The target is a glycosyltransferase family 4 protein from Desulfovibrio.

Target sequence: MNFLHIFAHSLGKSPRPTRFYSLLRSLGAVTLCSAPPAAGIEEPEEFLNISEARSPLRKMVRAAGLLCRRYERDLWTARRRAAFEQLKGRDFSAIICQDCLLVPLALAVREARASRDKPCPVILDAREFYPREFEQSFLWNLTLSGINDYVCRKYFPRLDHIFTVSPGLAQGYHEEYGLDCELLPSCPYYQDIAPAPAHDGPVRCIHHGAASSGRRLEVMLEAFRLLEGIATLDVMLVPNEPDYYDKLRQLAGAAGNIRFLDPVPMDEIVAGISGHDVGIFLLPDNTFNHRHTLPNKFFEYVQARLALAITPLPDMSAMLRQYDLGVVAKDFTPQAFAAAIRSLTPESIARFKSNAHSAAQSLCWERNEEHLRETLFSLMRP

Starting minibinder: DDTKFYLYLIKDGDNYYLAFILKTDDGIVVLIVPIHDFNEEQFEDAVKEISSKNPDEELKLFDKFF

Co-folded model of the target and the binder:
């Protein structure tokens, strides 16, 4: 078997596309179309670089073209055209696409294949609701929202299968475009660990992730200022937006119960946080994708055998309730989150950790990999 | 480096435009593009958002998206 794997970014820097790649490599040969992979990624049988590097002037021209709705021109960059010329006439067992704007390339390769005797399923892993991904930005809404909506309407109906990460995203694709998505949550690999005992004294909380201003992480810091003597907060952030990261450190600087930890490699996150009591995520309901998030960190907290404390977003809340994994703040205020943390006892934390321990075998990539493998083989059958 | 990026909205009657201004060491490039299917409410919201940012913040957002 041979696969075409299409991804806009670098493998090794995004957990879910890397897990898809690892499965495909285990099944056969992979031709990878992406930005250059990070160090440590198993080498593909063939690599085609489709990453774009634009001068500021070329970025302006692109933005203007998108304002003028020149979507097909934007979808067919020089590198994507070159990749298509190398791929046309070739036969793949399946084509796996991990980005909306690369779906037209994936479909074009299928249409240009040499043999029609076997199925060549084209599968999208839709990690976002793409037409609203950055809907908080005026500029993005005038430019990139439109091309994403265009691709969803014109090209997504030609896909053989769509995975997505949460029920809310699946509902969004169904309601707006009539598309059916299969749920495949962003679970990490199973970790064979036992829950750490709940700490005597202040509740030890951890947040890990990226420093992204759209997540409004300063609300988390405000909540923990209300919890001095009651809870501590460790903050483990990759500084994707360095100025925002520096702002957060400055904002937290006087609080005695908040500390920043150096980030760890992706495969060390679960072990690195497993000594805490509670994994937290205060995310505002300010975009569709934030409202309907079911993120890697939620499941990483489960694999770390932590109790969870979250804001009242529907998809995370439903999963938390299903497995009885922790507490949900009444609203998005720092005061409501602080109250949720105050409601925890050593007994309830121990219960939530035990429930996370029980859920960990169900909420892991190995279970999702079995499901993904079954779907993939079903689609490849004549 | 010393690259600066500016974004302006222009209203001319019922017509709306977006002006991109790129200032580099070598000079200034201006690109003015019409916006279709745009109304007064959207204009007022966009002016408020754009006015809240300095040129360095606008450049970072521009670089992020394009």
């Amino acid at each position: 078997m041979n696969f075409l794997h299409i991804f806009a970014h670098s493998l090794g820097k995004s957990p879910r596309p890397t897990r898809f790649y690892s499965l495909l490599r285990s099944l056969g040969a992979v031709t990878l179309c992406s930005a250059p992979p990070a160090a440590g990624i198993e080498e593909p049988e063939e690599f085609l670089n489709i990453s774009e590097a634009r001068s500021p002037l070329r970025k302006m021209v692109r933005a203007a073209g998108l304002l003028c709705r020149r979507y097909e021109r934007d979808l067919w960059t020089a590198r994507r055209r070159a990749a298509f010329e190398q791929l046309k006439g070739r036969d793949f067992s399946a084509i796996i696409c991990q980005d909306c704007l690369l779906v037209p390339l994936a479909l074009a390769v299928r249409e240009a294949r040499a043999s029609r005797d076997k199925p060549c399923p084209v599968i999208l892993d839709a990690r976002e609701f793409y037409p609203r991904e950055f809907e908080q930005s005026f500029l993005w809404n005038l430019t990139l929202s439109g091309i994403n909506d265009y691709v969803c309407r014109k090209y997504f109906p030609r896909l053989d299968h769509i995975f997505t990460v949460s029920p809310g995203l699946a509902q969004g694709y169904h309601e707006e475009y009539g598309l059916d998505c299969e749920l495949l949550p962003s679970c990490p690999y199973y970790q064979d660990i036992a829950p750490a005992p709940a700490h005597d004294g202040p509740v030890r909380c951890i947040h890990h992730g990226a420093a992204s201003s759209g997540r409004r992480l300063e609300v988390m810091l405000e909540a923990f200022r209300l919890l001095e003597g009651i809870a501590t907060l460790d903050v483990m952030l990759v500084p994707n937006e360095p100025d925002y990261y520096d702002k957060l450190r400055q904002l937290a600087g006087a609080a005695g119960n908040i500390r920043f930890l150096d980030p760890v490699p992706m495969d060390e996150i679960v072990a690195g946080i497993s000594g805490h009591d509670v994994g937290i995520f205060l995310l505002p309901d300010n975009t569709f994708n934030h409202r309907h998030t079911l993120p890697n960190k939620f499941f990483e907290y489960v694999q770390a055998r932590l109790a969870l404390a979250i804001t009242p977003l529907p998809d995370m809340s439903a999963m938390l309730r299903q497995y009885d994994l922790g507490v949900v703040a009444k609203d998005f205020t720092p005061q409501a989150f602080a109250a949720a943390i105050r409601s925890l006892t050593p007994e309830s934390i121990a219960r939530f950790k035990s429930n996370a321990h029980s859920a960990a075998q169900s909420l892991c990539w190995e279970r999702n990999e079995e499901h993904l493998r079954e779907t993939l083989f079903s689609l490849m059958r004549p | 480096d010393d690259t600066k990026f500016y974004l302006y909205l222009i209203k001319d009657g019922d017509n709306y435009y977006l002006a991109f201004i790129l200032k580099t060491d070598d000079g200034i490039v201006v690109l003015i593009v019409p916006i279709h299917d745009f109304n007064e409410e959207q204009f007022e919201d966009a002016v408020k958002e754009i006015s809240s940012k300095n040129p360095d913040e606008e450049l970072k957002l521009f670089d992020k998206f394009f």

All the structures and binding effects we discuss are inferred by computation, not observed in experiments.

## Candidate 1

We begin with L31D, A46D and L61F. The binder's L31 sits on a strand against target M60 and A64, its helical A46 meets target F138, and L61 has no regular partner.

This candidate is expected to reduce affinity sharply, so we keep the starting design. No reliable bound arrangement emerges. A likely reason is the cost of burying charged aspartates against hydrophobic side chains.

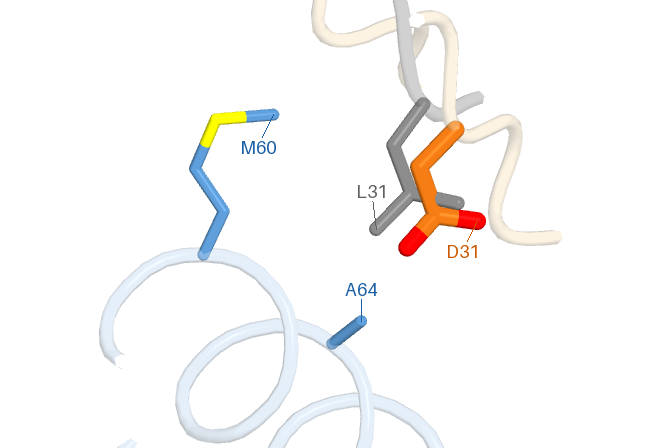
L31D, overlaid on the earlier pose near target M60 and A64, with the old side chain gray, the new one orange and target residues blue. These views use one predicted model apiece and draw its polar contacts as dashes; the text goes by what most predictions agree on, which may be fewer bonds.

## Candidate 2

Now take F20M, L31I, H36P and F65H. On the strands, F20 touches target M60, A63 and L67, and L31 touches M60 and A64. Loop residue H36 grazes target R69, while F65, in the second helix, meets target F134, S137, W140 and L144.

The combination is expected to enhance affinity and becomes the running best. M20 covers target M60, A63 and A64, I31 meets M60 and V61, and P36 rests on L67 and R69. H65 keeps target F134 and W140, and its backbone hydrogen-bonds to target R62. The strands may fit the target helix better, though no mutation can take sole credit.

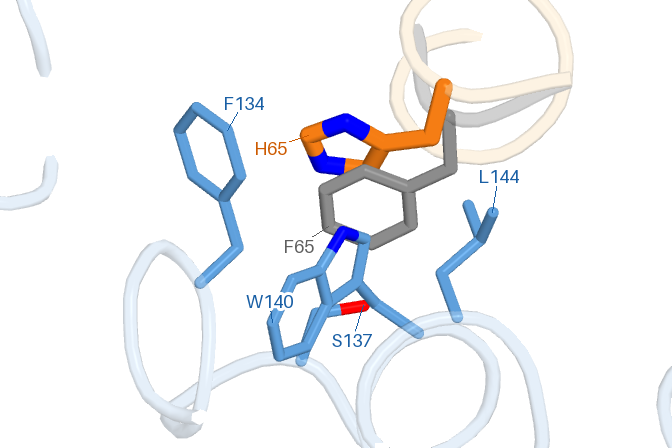
F65H beside target F134, S137, W140 and L144.

## Candidate 3

Next come F5I, N39T, V47A and E58S. Only F5, on the first strand, has regular partners, target M60 and L139.

These mutations are expected to enhance affinity, and we carry them forward. I5 retains just M60, while binder T3 gains target P56, and binder L22 and V29 reach target L57. Other contacts with target L139 and L67 fade, so the contacts offer no clear explanation.

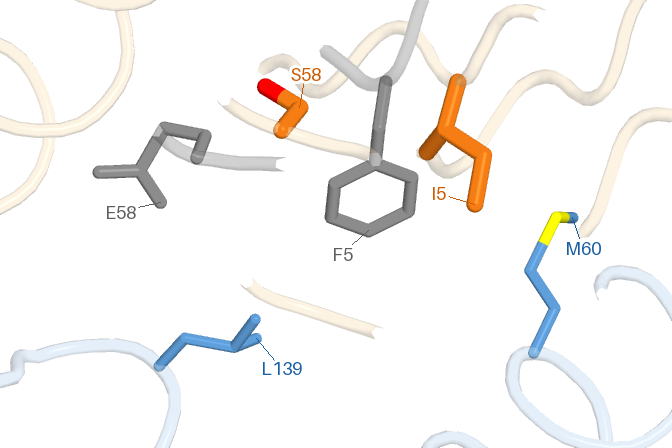
F5I and E58S, with target M60 and L139.

## Candidate 4

Consider E49Q, I50A and F62M. In the first helix, E49 leans on target F138 and I50 has no lasting contact. In the second, F62 touches target K59, M60 and L139.

We get a new running best, as the set is expected to enhance affinity. Q49 adds a hydrogen bond to the backbone of target F138, and binder A50, L7 and L61 close in on that residue. M62 keeps the old ring's partners. Perhaps the smaller alanine lets F138 settle in while the amide holds its backbone.

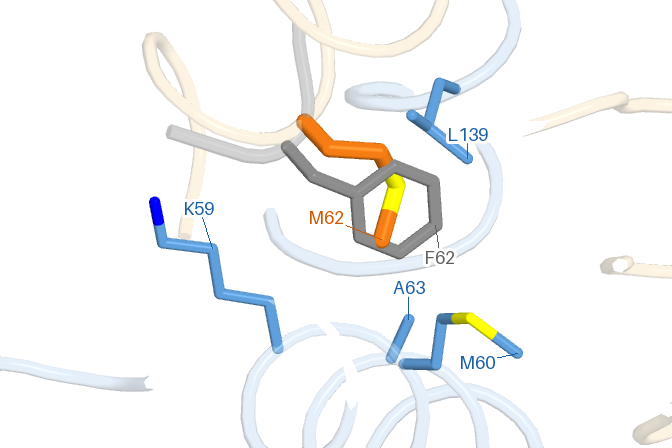
F62M among target K59, M60, A63 and L139.

## Candidate 5

Here we have I31Q, P36A, K53M and F66R. I31 touches target M60 and V61, P36 touches R69, and K53 brushes F138. The binder's terminal F66 nestles among target K59, A63, L66, L139, T143 and L144, its backbone hydrogen-bonded to R54.

The changes are expected to reduce affinity greatly, and no dependable pose is found. Putting arginine and glutamine into largely nonpolar surroundings is a plausible cause.

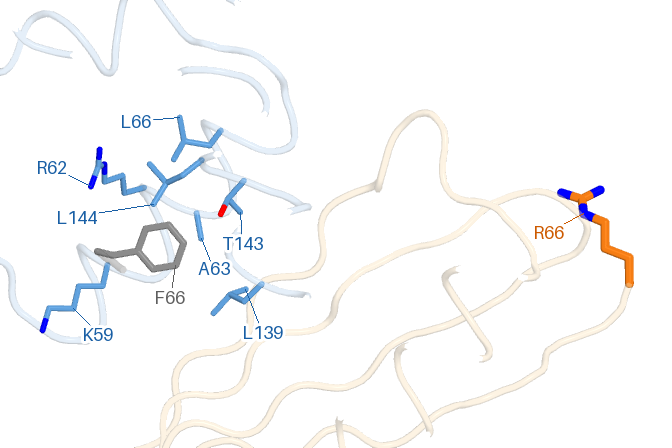
F66R, overlaid on the earlier pose among target K59, R62, A63, L66, L139, T143 and L144.

## Candidate 6

This candidate carries P36K, D37N, K53Q and M62L. P36 rests on target R69, with which D37 forms a salt bridge. K53 skims target F138, and M62 meets target K59, M60 and L139.

It is expected to reduce affinity, so the running best stays. K36 and N37 both let go of R69, Q53 remains peripheral, and L62 keeps only K59. The lost charge pair may matter, as may leucine's shorter, branched shape.

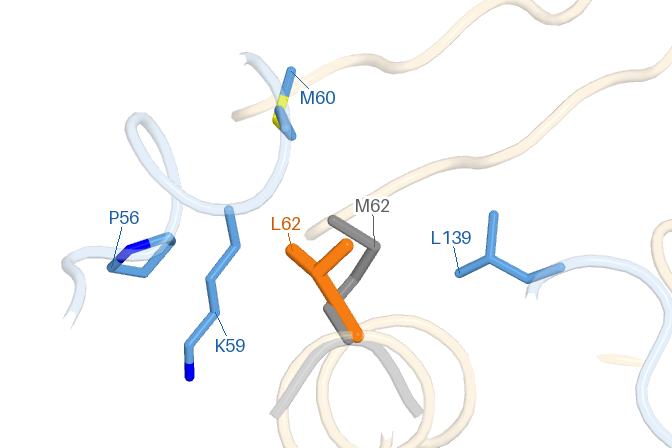
M62L near target P56, K59, M60 and L139.

## Candidate 7

What about P34E, A46G, A50G and L61N? P34, on the third strand, grazes target L67. A46, A50 and L61 all touch target F138, with L61 also reaching L139.

Together they are expected to reduce affinity substantially. G46 hardly reaches F138, the other new residues hold no contacts, and binder L7 and Q49 lose F138 too. The nonpolar surface around that ring seems to come apart, and the glycines may also loosen the helix.

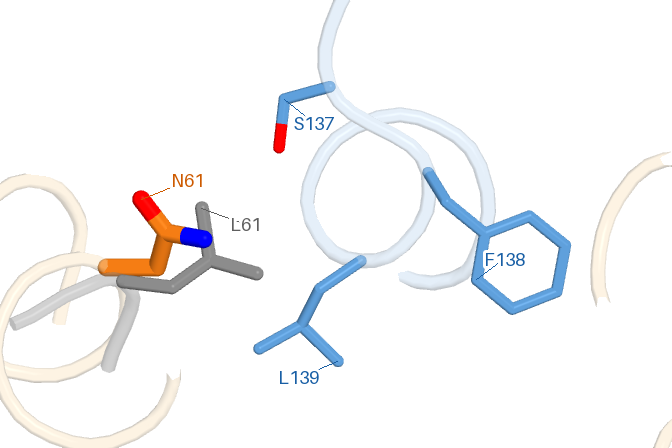
L61N beside target S137, F138 and L139.

## Candidate 8

We turn to I5H, D37N, K64R and F66Y. I5 lightly touches target P56 and M60, D37 pairs with R69, and K64 lies against F134. Binder F66 occupies the pocket lined by target A63, L66 and L144.

This set is expected to reduce affinity by a wide margin, despite new polar contacts. H5 hydrogen-bonds to the backbone of target P56, R64 pairs with target E241, and Y66 bonds to target T143 and the backbones of L139 and W140. But the R69 bridge disappears, Y66 misses target L66, and binder A50 and L61 leave F138. Polar groups must shed water to bond, so the gains may not repay these losses.

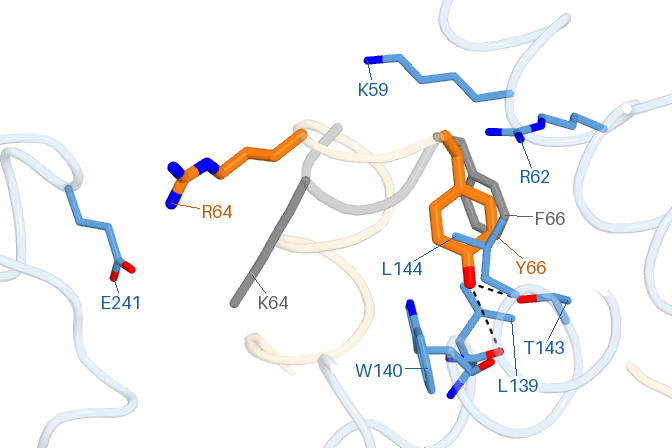
F66Y and K64R, with target K59, R62, L139, W140, T143, L144 and E241.

## Candidate 9

Now the mutations are F38L, A46M, D63W and F66L. Loop residue F38 touches target L142, A46 touches F138, D63 forms a salt bridge with target K59, and F66 fills its pocket.

The candidate is expected to reduce affinity markedly. M46 adds target N141 and L142, and W63 spreads over target P56, K59 and M60 but gives up the charge pair. L38 loses its contact, and the new terminal leucine misses target L66, L139 and T143. Extra bulk elsewhere apparently cannot replace what is lost.

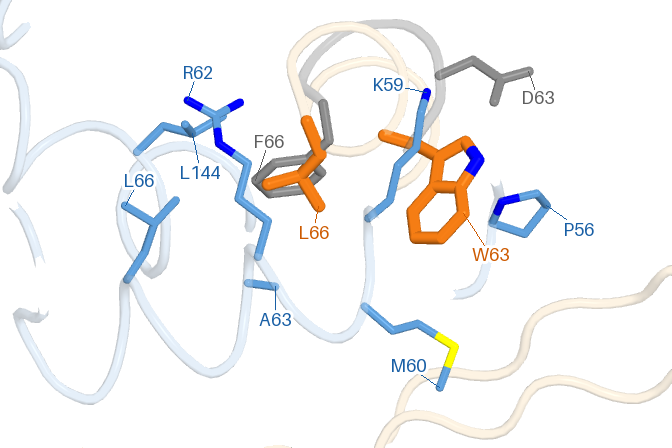
F66L and D63W, with target P56, K59, M60, R62, A63, L66 and L144.

## Candidate 10

Q49Y, A50V and L61R all alter residues touching target F138. Q49 also bonds to its backbone, and L61 also meets target L139.

The trio is expected to reduce affinity steeply. Y49 still touches F138 but lacks the hydrogen bond, V50 has no regular partner, and R61 keeps only L139. Larger side chains probably crowd the ring out of its niche.

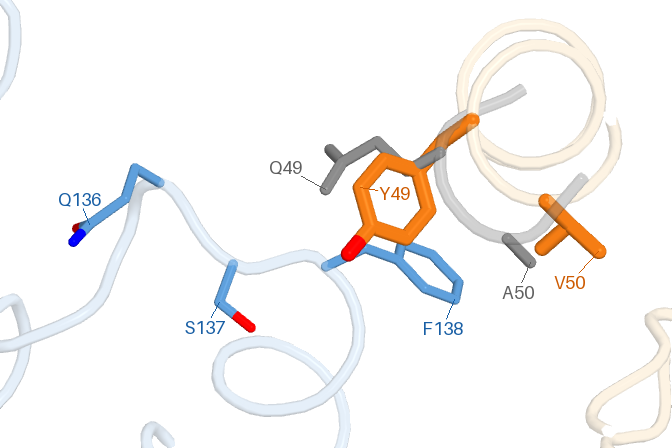
Q49Y and A50V near target Q136, S137 and F138.

## Candidate 11

Take L7F, I31L, D37F and K60R. Strand residues L7 and I31 touch target F138 and the M60–V61 patch, respectively. D37 and K60 form salt bridges with target R69 and D243.

These changes are expected to reduce affinity strongly. F7 meets target F138 and L139, L31 keeps the same partners, and F37 lies against R69. Both salt bridges vanish, even though R60 is still positive, and that is the most visible explanation.

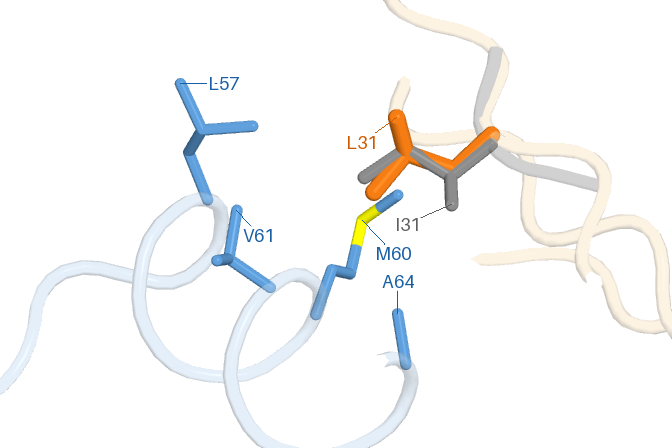
I31L among target L57, M60, V61 and A64.

## Candidate 12

Here I31L comes with L7E and D63Y. In the running best, I31 covers target M60 and V61, L7 meets F138, and D63 pairs with K59.

This combination is expected to reduce affinity severely. L31 keeps only M60, and Y63 trades the salt bridge for contact with target P56 and K59. E7 leaves F138, as do binder Q49 and A50, suggesting that a charge is poorly tolerated beside this ring.

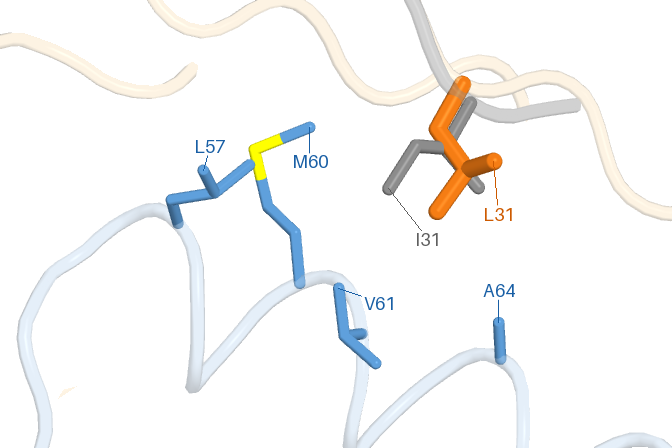
I31L with target L57, M60, V61 and A64.

## Candidate 13

Next we have D45N, K53L and D56E. The helical D45 and D56 have no regular target partners, and loop residue K53 just brushes target F138.

Affinity is expected to stay about the same, and we keep the running best. L53 now rests on F138, while N45 and E56 remain uninvolved. An added contact at the rim may simply be worth little.

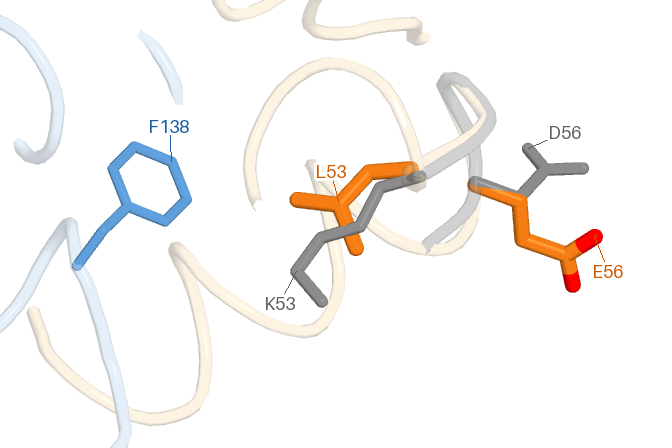
K53L and D56E, with target F138.

## Candidate 14

Consider V29I, Q49L, A50V and F66W. Strand residue V29 touches target L57, Q49 and A50 hold target F138, and F66 sits in its pocket.

The set is expected to reduce affinity drastically, leaving no trustworthy pose to inspect. Tryptophan may be too large for the pocket, valine may crowd F138, and leucine cannot make glutamine's side-chain hydrogen bond.

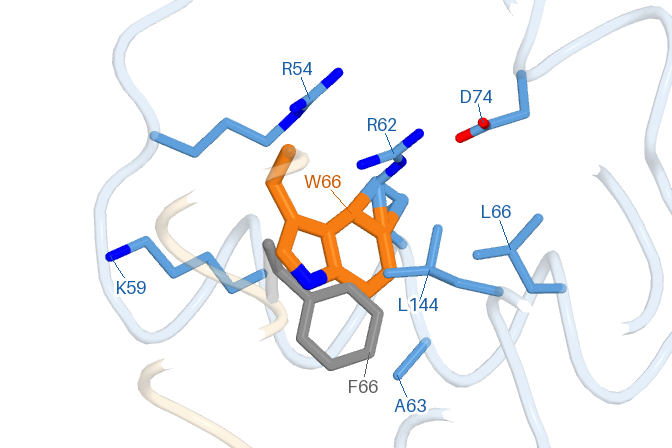
F66W with target R54, K59, R62, A63, L66, D74 and L144.

## Candidate 15

Now try D26K, I35V, E44K and K53L. D26 and E44 make no lasting contacts, loop residue I35 touches target L67 and L142, and K53 skims F138.

These are expected to leave affinity essentially unchanged and are not carried forward. The shorter V35 only grazes its partners, and L53 only grazes F138. Neither new lysine engages the target, which probably explains why the charge reversals are tolerated.

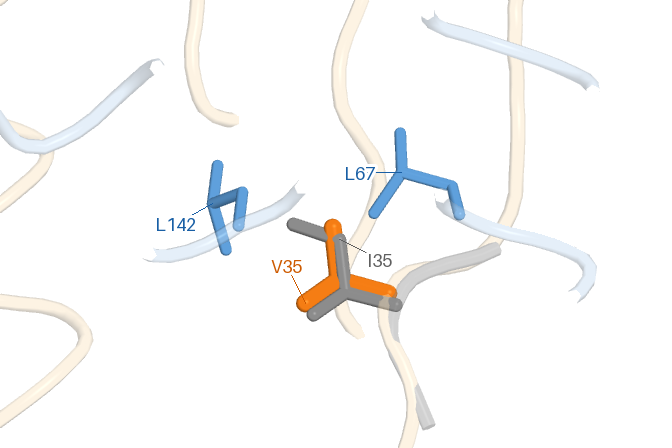
I35V beside target L67 and L142.

## Candidate 16

L9A, Q49L and A50E change a strand residue and two helix residues, all lying against target F138.

They are expected to reduce affinity considerably. A9 and E50 make no lasting contact, L49 touches F138 without the hydrogen bond, and binder L7 and L61 lose it as well. Trimming one wall of the niche while charging another likely disrupts it.

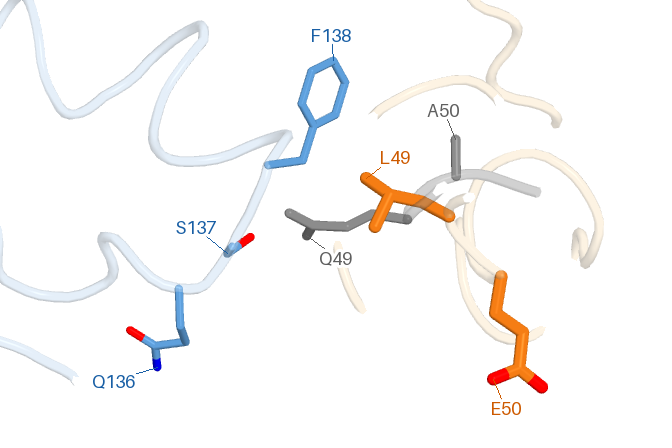
Q49L and A50E near target Q136, S137 and F138.

## What the predictions favor

The best design overall is candidate 4, which is expected to enhance affinity greatly over the start. It carries F5I, F20M, L31I, H36P, N39T, V47A, E49Q, I50A, E58S, F62M and F65H.

Final sequence: DDTKIYLYLIKDGDNYYLAMILKTDDGIVVIIVPIPDFTEEQFEDAAKQASSKNPDESLKLMDKHF

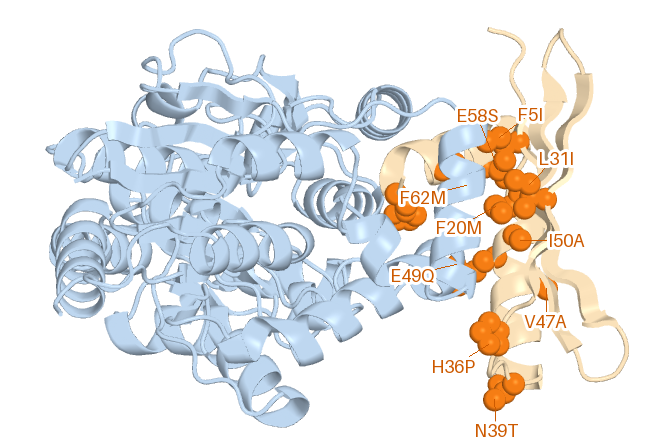
The final complex, with the target pale blue, the binder pale orange and side chains that differ from the start as orange spheres.

Because the mutations come in groups, each positional preference is an inference. First, the predictions favor a snug niche for target F138: binder leucines at 7, 9 and 61, alanines at 46 and 50, and Q49 bonding to the target backbone.

Second, they favor a hydrophobic strand face, binder L18, M20, L22, V29, I31 and V33, along the target helix from P56 to L67. The binder's flexible M62 spans target M60 and L139, and H65 meets F134 and W140 while bonding to S137. Phenylalanine appears to suit position 66, since candidates carrying arginine, tyrosine, leucine or tryptophan there are all predicted to bind far more weakly.

Third, they favor keeping the salt bridges from binder D37, K60 and D63 to target R69, D243 and K59, respectively. Positions away from the interface appear more forgiving. What the predictions discourage is burying charge in the hydrophobic patches, crowding or hollowing out the F138 niche, and trading a salt bridge for bulk.